# Tuning a nanobody against a DUF6876 domain-containing protein

The target is a DUF6876 domain-containing protein from Flavobacteriaceae: MTGTRYTDGLKFLANTAECYWLITDTSIIAKNLMDRSSFITIDFKRLLVEIQDSTGYEAEIVYGDDNDNILESYRYRVTDFPLDEIRLFFINDTLMLPNEY

The starting nanobody, numbered sequentially along its chain, is: QVQLVETGGGSVQAGDSLTLSCAASERIASLVVIGWYRQVPGKEREPVAALLVSNDKTNYADSVEGRFTISRDNAKNTMYLRMSSLKPEDTAVYYCAAAGRDSNNNLGFYWGQGTQVTVSS

Predicted structure:
């Protein structure tokens, strides 16, 4: 019943940048990866322009464990997210910025 | 680490205006998001206003839209909350907040210590 939580800093960012889609997508995926690791790293990065032009994808989100192993990755064709990169952590059903851990 | 210090709080009457200031230990232009929260005793902190530094896009809580204005002065390294048409319901401790990158390029979230605003009817 109690669903995924997210920290005050992440709420601050999501409200300001109107990027709740990022929170929703990453929470769902990270929660499904918790059987493989209790600590999930989430790295959003905008792809290089050359790669955007050749593939049609704008950005990538990479999910890892606490040992730098890649668990999953997904590419996104269009995002209106204003930053070129951001790292999040998912622990104890909570999505957070690294300095909130 | 970003340090934030609020000033400008105080006691005023309903209908008055008040401007809060927040000095940052790092250049405002290098931050990602700046903003203001408030907290009434016994309730959770709630967002009031925020500004995305890259393009000055703002977001306001419904309860303050049209009355409050967030702004910044990069030269003075300061953000502001101009509050007009104040109501007793605006009585709270106001905190400035920022999101900024650390030496690893990770985004971090930071708060000030707060300043009291009291609005009497």
């Amino acid at each position: 019943m109690t669903g995924t939580r997210y920290t005050d800093g992440l709420k601050f960012l999501a409200n300001t940048a109107e990027c709740y889609w990022l929170i929703t997508d990453t929470s769902i995926i990270a929660k499904n990866l918790m059987d493989r690791s209790s600590f999930i790293t989430i790295d959003f990065k905008r792809l290089l322009v050359e790669i955007q032009d050749s593939t049609g994808y704008e950005a990538e989100i990479v999910y890892g464990d606490d040992n730098d192993n890649i668990l999953e990755s997904y590419r996104y064709r269009v995002t209106d997210f204003p930053l070129d990169e951001i790292r999040l952590f998912f622990i104890n059903d909570t999505l957070m910025l690294p300095n909130e851990y | 680490q970003v340090q934030l210090v609020e000033t400008g709080g105080g006691s005023v009457q309903a209908g008055d205006s008040l401007t809060l200031s927040c000095a940052a230990s790092e250049r405002i232009a290098s931050l990602v998001v700046i903003g203001w929260y408030r907290q009434v005793p016994g309730k959770e902190r709630e967002p009031v206003a925020a500004l995305l530094v890259s393009n000055d896009k703002t977001n306001y809580a419904d309860s303050v839209e049209g009355r409050f204005t967030i702004s910044r002065d990069n030269a003075k390294n300061t953000m502001y909350l101009r509050m007009s048409s104040l109501k007793p319901e605006d009585t709270a401790v106001y905190y400035c907040a920022a999101a900024g990158r650390d030496s690893n390029n990770n985004l971090g979230f930071y708060w000030g210590q707060g300043t009291q605003v009291t609005v009497s009817s």

All structures and binding effects described here are computed predictions, not measurements.

## CDR3 and the target's Phe12 helix

The first candidate combines Gly108Leu and Phe109Leu in CDR3 and is expected to be a weaker binder than the starting design. Leu108 rests against target Pro98 and Asn99, whereas glycine only grazes that loop. Leu109 keeps the phenylalanine's contacts with target Gly9 and Phe12 and its backbone hydrogen bond to Asn99. However, both it and framework Trp111 lose touch with target Asp8, suggesting that leucine covers this helix less well than a flat ring.

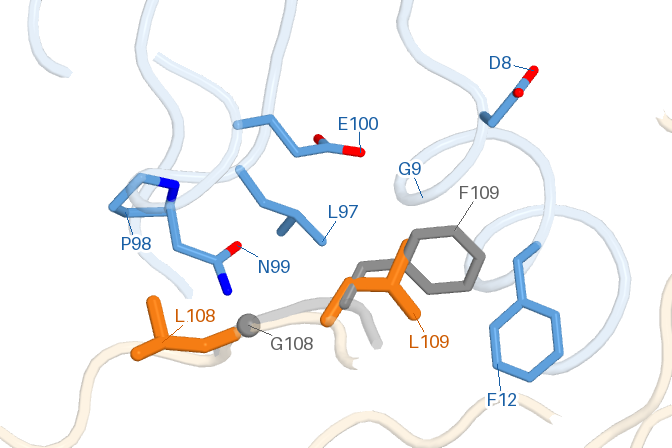
Phe109Leu and Gly108Leu near target Asp8, Gly9, Phe12, Pro98 and Asn99, with old side chains gray, new ones orange and target residues blue. In every panel, a dashed line is a polar contact in that particular model; the text follows the consensus of the predictions, so the two can differ.

Ala97Val with Gly108Tyr, both in CDR3, is also expected to give a weaker binder. Val97 meets target Phe12 as alanine does, and Tyr108 reaches target Pro98 and Asn99. Binder Ala99 slips off Phe12, while framework Tyr37 gains a hydrogen bond to the target's Asp8 backbone. These contacts do not clearly explain the decline.

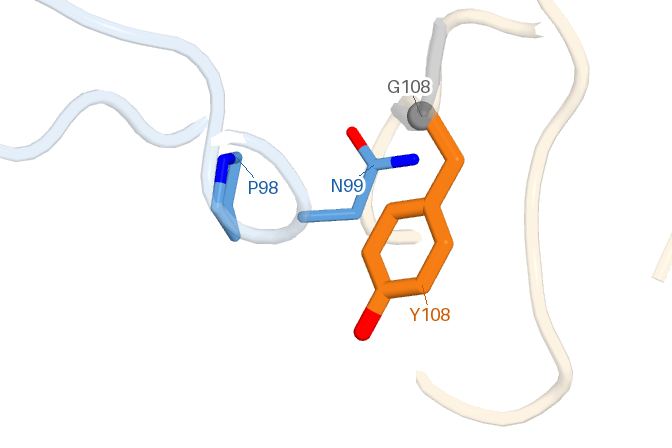
Gly108Tyr beside target Pro98 and Asn99.

Pairing Leu52Ile in CDR2 with Phe109Leu yields what is expected to be a far weaker binder. The original Leu52 lies against target Pro82, and isoleucine, which branches closer to the backbone, may fit there differently. No reliable complex is predicted, so the new contacts are unknown.

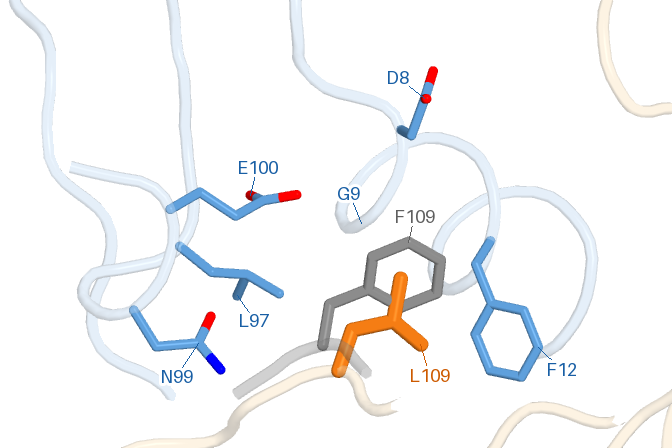
Phe109Leu near target Asp8, Gly9, Phe12 and Asn99.

With Ile34Phe in CDR1, Leu107Ile and Phe109Lys, the nanobody is expected to be a much weaker binder, and its placement is uncertain. Ile34 only brushes target Phe12, but Leu107 nestles among target Leu13, Ile86 and Leu97. Reshaping that hydrophobic contact while replacing a nearby ring with a charge could undermine the interface.

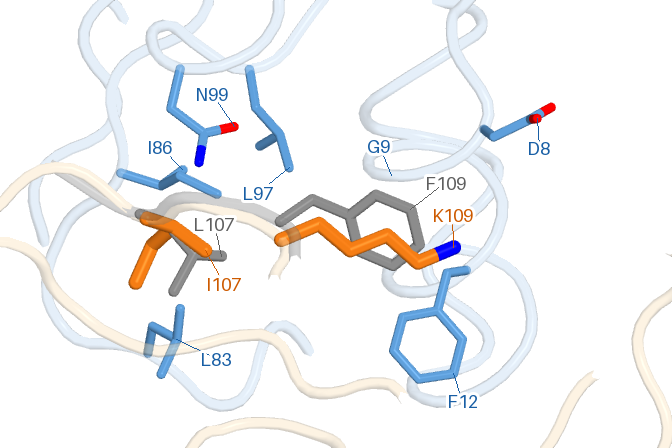
Phe109Lys and Leu107Ile near target Phe12, Ile86 and Leu97.

Asn105His plus Phe109Glu is likewise expected to make a far weaker binder, with no dependable binding geometry. Asn105 in CDR3 normally hydrogen-bonds to target Glu85. Glu109 would bring a negative charge close to target Asp8 and remove the aromatic partner of Phe12, both plausible penalties.

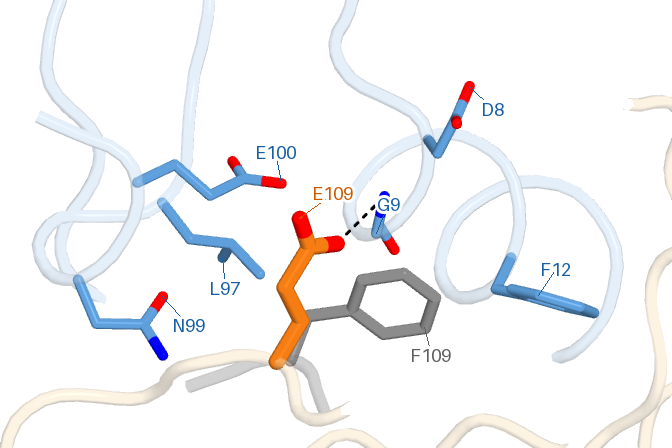
Phe109Glu near target Asp8, Phe12 and Glu100.

The next candidate carries Ala50Ser in CDR2 with Asn106Thr and Tyr110Trp in CDR3, and is expected to be a weaker binder. Ser50 keeps alanine's contact with target Thr16 and adds a hydrogen bond, while Trp110, like tyrosine, merely skims target Asn99. Thr106 gives up asparagine's contact with target Pro98. Binder Asn105 also loses its hydrogen bond to Glu85, and Leu107 leaves target Leu13. The CDR3 losses may outweigh the gains elsewhere.

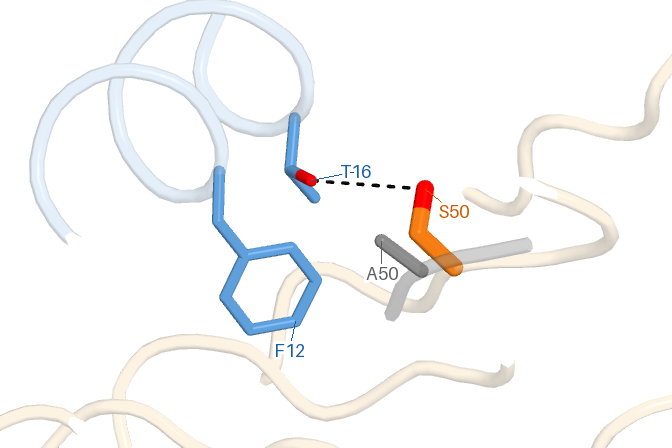
Ala50Ser beside target Phe12 and Thr16.

A far weaker binder is expected from Gly35Asn in CDR1 together with Phe109Arg. Gly35 sits at the edge of target Phe12, so both swaps put polar groups near that ring. This may be costly, although the modelled complex is too uncertain to tell. The starting design remains the best design so far.

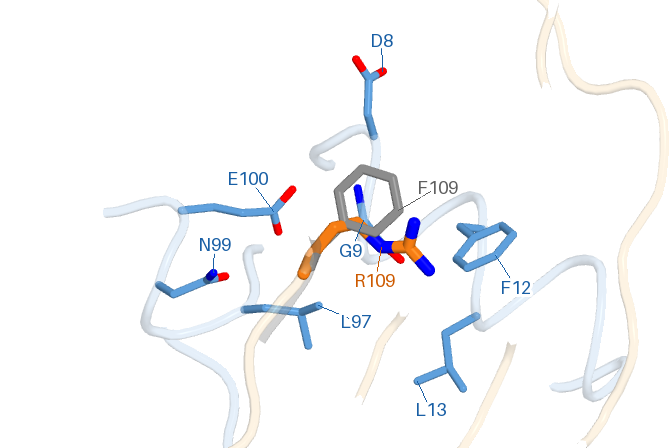
Phe109Arg near target Asp8, Gly9 and Phe12, with the variant laid onto the earlier design's pose.

## CDR3 and the target's Pro98 loop

Ala98Pro, Asn106Gln and Leu107Phe, all in CDR3, are expected to produce a much weaker binder, for which no convincing pose emerges. Ala98 has little contact with target Phe12, but proline could distort the binder's backbone. Gln106 lengthens the side chain facing target Pro98, and Phe107 may overfill the hydrophobic space that leucine occupies.

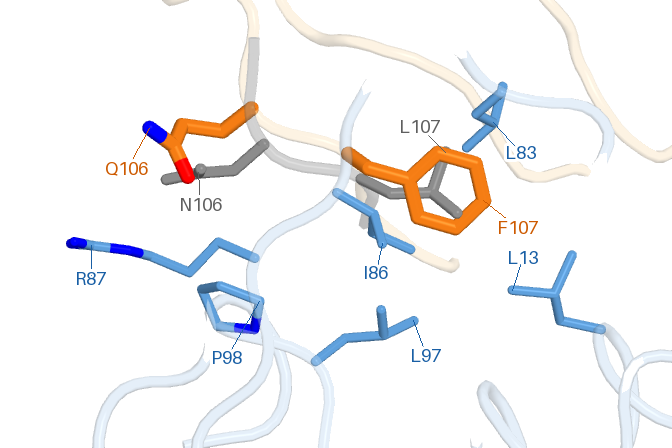
Leu107Phe and Asn106Gln near target Leu13, Ile86, Leu97 and Pro98.

Combining Asn55Glu in CDR2 with Gly108Leu gives a candidate expected to be a stronger binder. Asn55 has no lasting target contact, and Glu55 only brushes target Pro82. Leu108 again adds a nonpolar surface against target Pro98 and Asn99, this time with Phe109 intact. Binder Tyr37 and Asn59 gain hydrogen bonds to the backbones of target Asp8 and Asn15, respectively, although Ala99 eases away from Phe12. Leu108 is the likelier contributor, but neither swap is tested alone. Both are carried forward in the best design so far.

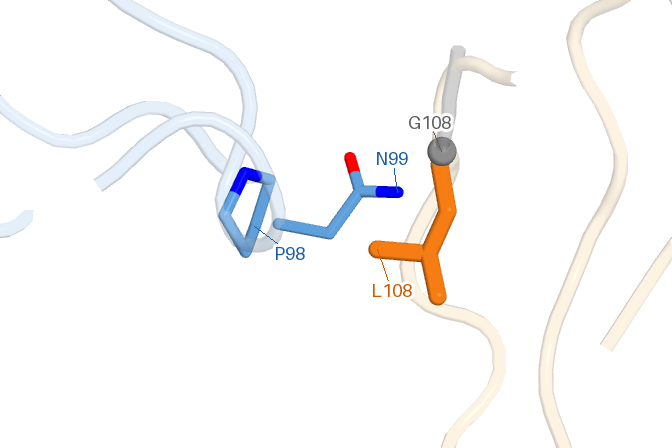
Gly108Leu beside target Pro98 and Asn99.

On this new base, Ala99Val, Arg101Asp and Leu108Phe in CDR3 are expected to make a far weaker binder. Arg101 normally hydrogen-bonds to the backbone of target Glu85, where a short, acidic aspartate might fail to reach or be repelled. Val99 adds bulk near target Phe12, as Phe108 does near Pro98. Without a trustworthy pose, the cause stays open.

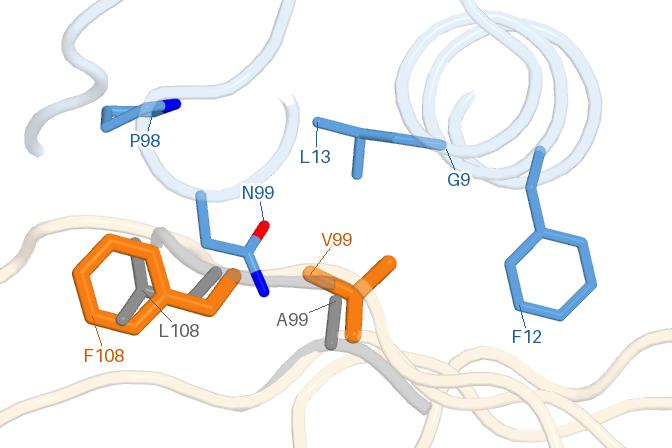
Leu108Phe and Ala99Val near target Phe12, Pro98 and Asn99.

The candidate with Ala98Ser, Asn106His and Leu108Thr is expected to be a weaker binder than the best design so far. Ser98 stays at the fringe of target Phe12. His106 moves from target Pro98 to Arg87, and the shorter Thr108 retains only Asn99. Neither position now covers Pro98, which may account for the setback.

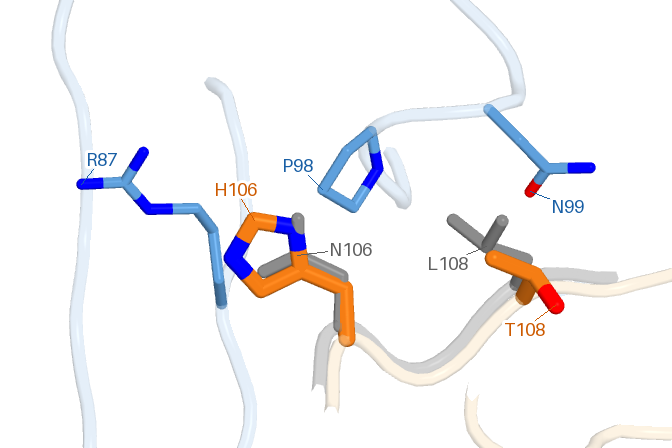
Asn106His and Leu108Thr near target Arg87, Pro98 and Asn99.

## The target's Glu85 strand and its surroundings

Gly100Leu with Arg101Tyr is expected to be about as strong a binder as the best design so far. CDR3 position 100 makes no sustained target contact with either residue. Tyr101 preserves the hydrogen bond to the target's Glu85 backbone, suggesting that a positive charge is not required here. Neither swap is adopted.

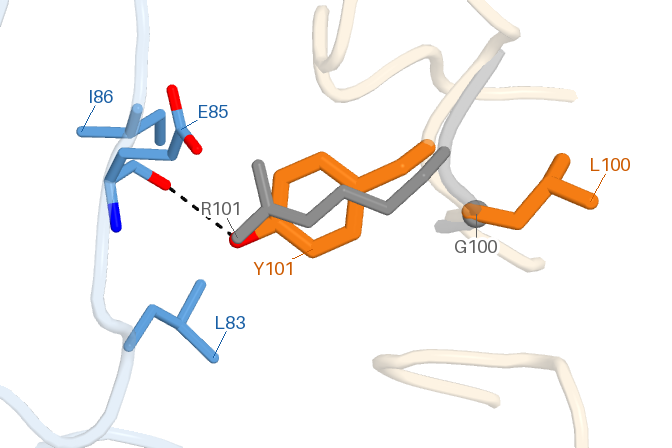
Arg101Tyr and Gly100Leu near target Leu83, Glu85 and Ile86.

Arg101Leu and Leu108Ile together are expected to leave a much weaker binder, whose position on the target is unresolved. Unlike arginine or tyrosine, a leucine side chain cannot hydrogen-bond to the target's Glu85 backbone. Isoleucine's different branching may also suit target Pro98 and Asn99 less well.

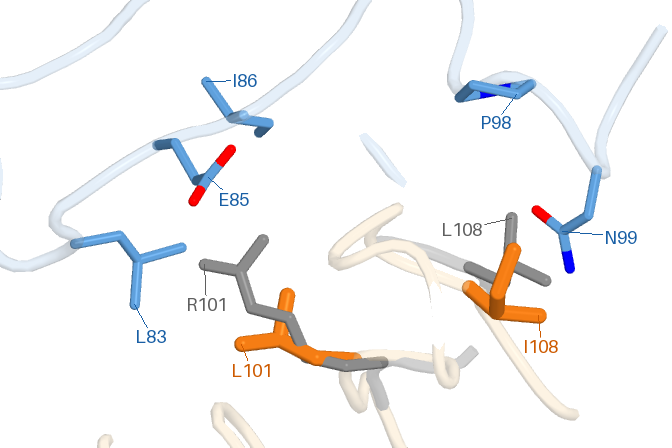
Leu108Ile and Arg101Leu near target Glu85, Pro98 and Asn99.

For Ile34Glu, Ala99Thr and Asn105Phe, the expectation is again a far weaker binder, with no credible pose. Ile34 and Ala99 only skirt target Phe12, but position 34 usually points into a nanobody's core, where a charge could disturb the fold. Phe105 also lacks the polar group that asparagine offers target Glu85.

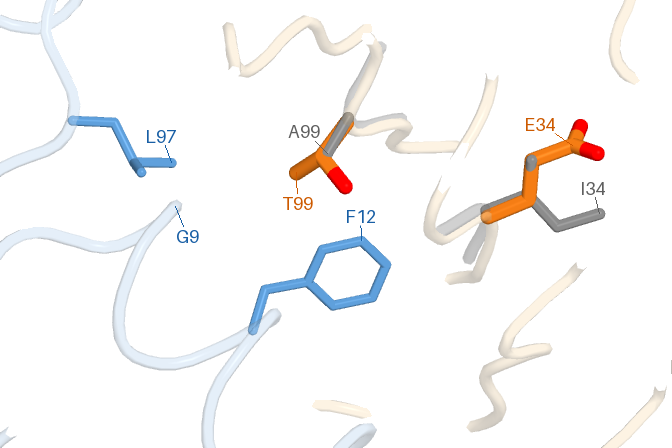
Ala99Thr and Ile34Glu near target Gly9, Phe12 and Leu97.

Leu52Phe alongside Arg101Tyr is expected to result in a weaker binder. Phe52 keeps leucine's contact with target Pro82 and extends to Thr16 and Ala17, while Tyr101 maintains the bond to the Glu85 backbone. Since Tyr101 appears tolerated earlier, suspicion falls on Phe52, though the contacts show no obvious fault. Touching more of the target does not guarantee a better fit.

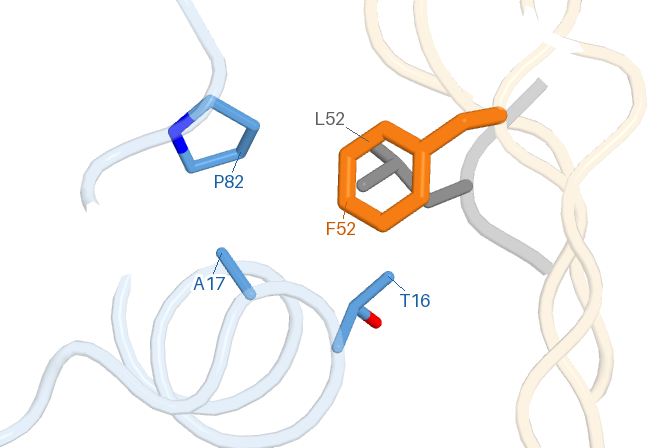
Leu52Phe beside target Thr16, Ala17 and Pro82.

Arg101Tyr, Asn105Arg and Asn106Leu together are expected to make a stronger binder. Tyr101 holds the bond to the target's Glu85 backbone, while Arg105 replaces asparagine's hydrogen bond to Glu85 with a salt bridge. Leu106 keeps the contact with target Pro98 and adds Arg87, and Val33 in CDR1 reaches target Leu13. Charge pairing and broader nonpolar contact plausibly explain the gain, though their shares cannot be separated. All three swaps join the best design so far.

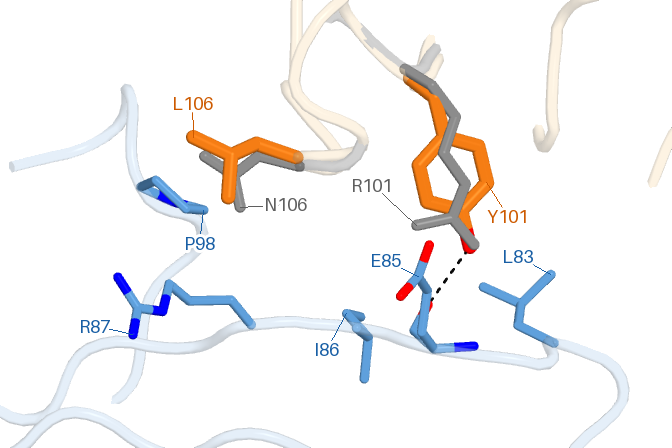
Arg101Tyr and Asn106Leu near target Glu85, Arg87 and Pro98.

Adding Leu51Trp in CDR2 and Leu106Val is expected to give a weaker binder. Trp51, like leucine, hardly meets target Thr16. The shorter Val106 retains target Pro98 but loses Arg87, and framework Tyr37 loses its hold on target Asp8. New contacts from binder Val33 and Ala50 to Thr16 apparently do not compensate.

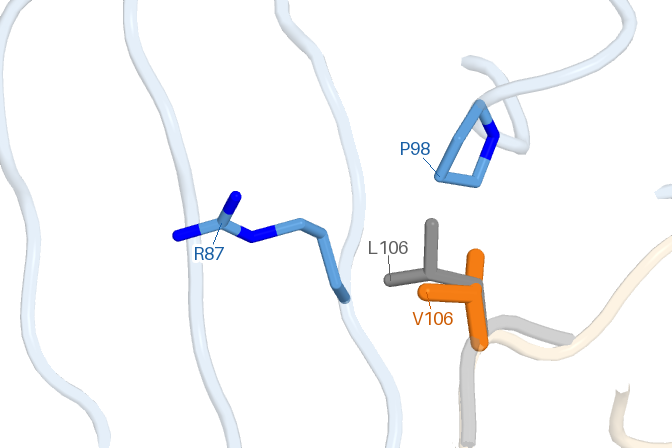
Leu106Val beside target Arg87 and Pro98.

## The whole interface

The best design overall carries Asn55Glu, Arg101Tyr, Asn105Arg, Asn106Leu and Gly108Leu. It is expected to be a far stronger binder than the starting nanobody, although its interface is predicted with only moderate confidence.

Its sequence is: QVQLVETGGGSVQAGDSLTLSCAASERIASLVVIGWYRQVPGKEREPVAALLVSEDKTNYADSVEGRFTISRDNAKNTMYLRMSSLKPEDTAVYYCAAAGYDSNRLLLFYWGQGTQVTVSS

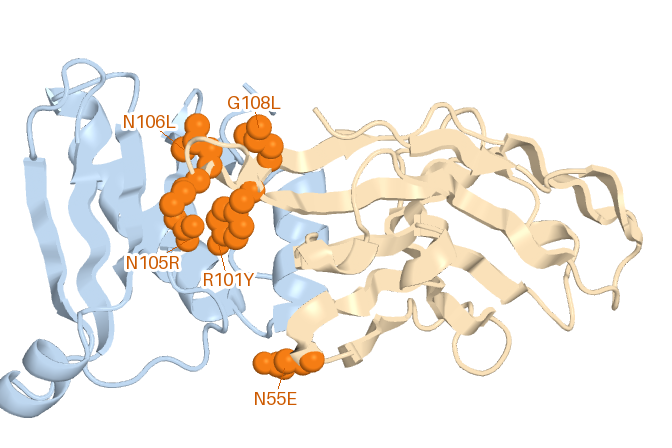
The whole final complex, with the target pale blue, the binder pale orange and side chains that differ from the start shown as orange spheres.

The predictions favor a hydrophobic center around target Phe12, formed by binder Val33, Tyr37, Ala50, Ala97 and Phe109, with Leu107 against target Ile86 and Leu97. They favor leucines at binder positions 106 and 108 to cover target Pro98, and Leu52 against Pro82.

Around that center, the favored pattern is polar: a long hydrogen-bond donor such as tyrosine or arginine at 101 for the target's Glu85 backbone, and Arg105 for its carboxylate. Binder Lys57, never varied, forms a salt bridge with target Glu18.

The predictions argue against replacing Phe109, especially with a charged residue, and against reshaping Leu52 or Leu107, shortening the side chains at 106 and 108, or placing aspartate or leucine at 101. Because every candidate combines swaps, these are trends rather than verdicts on single residues.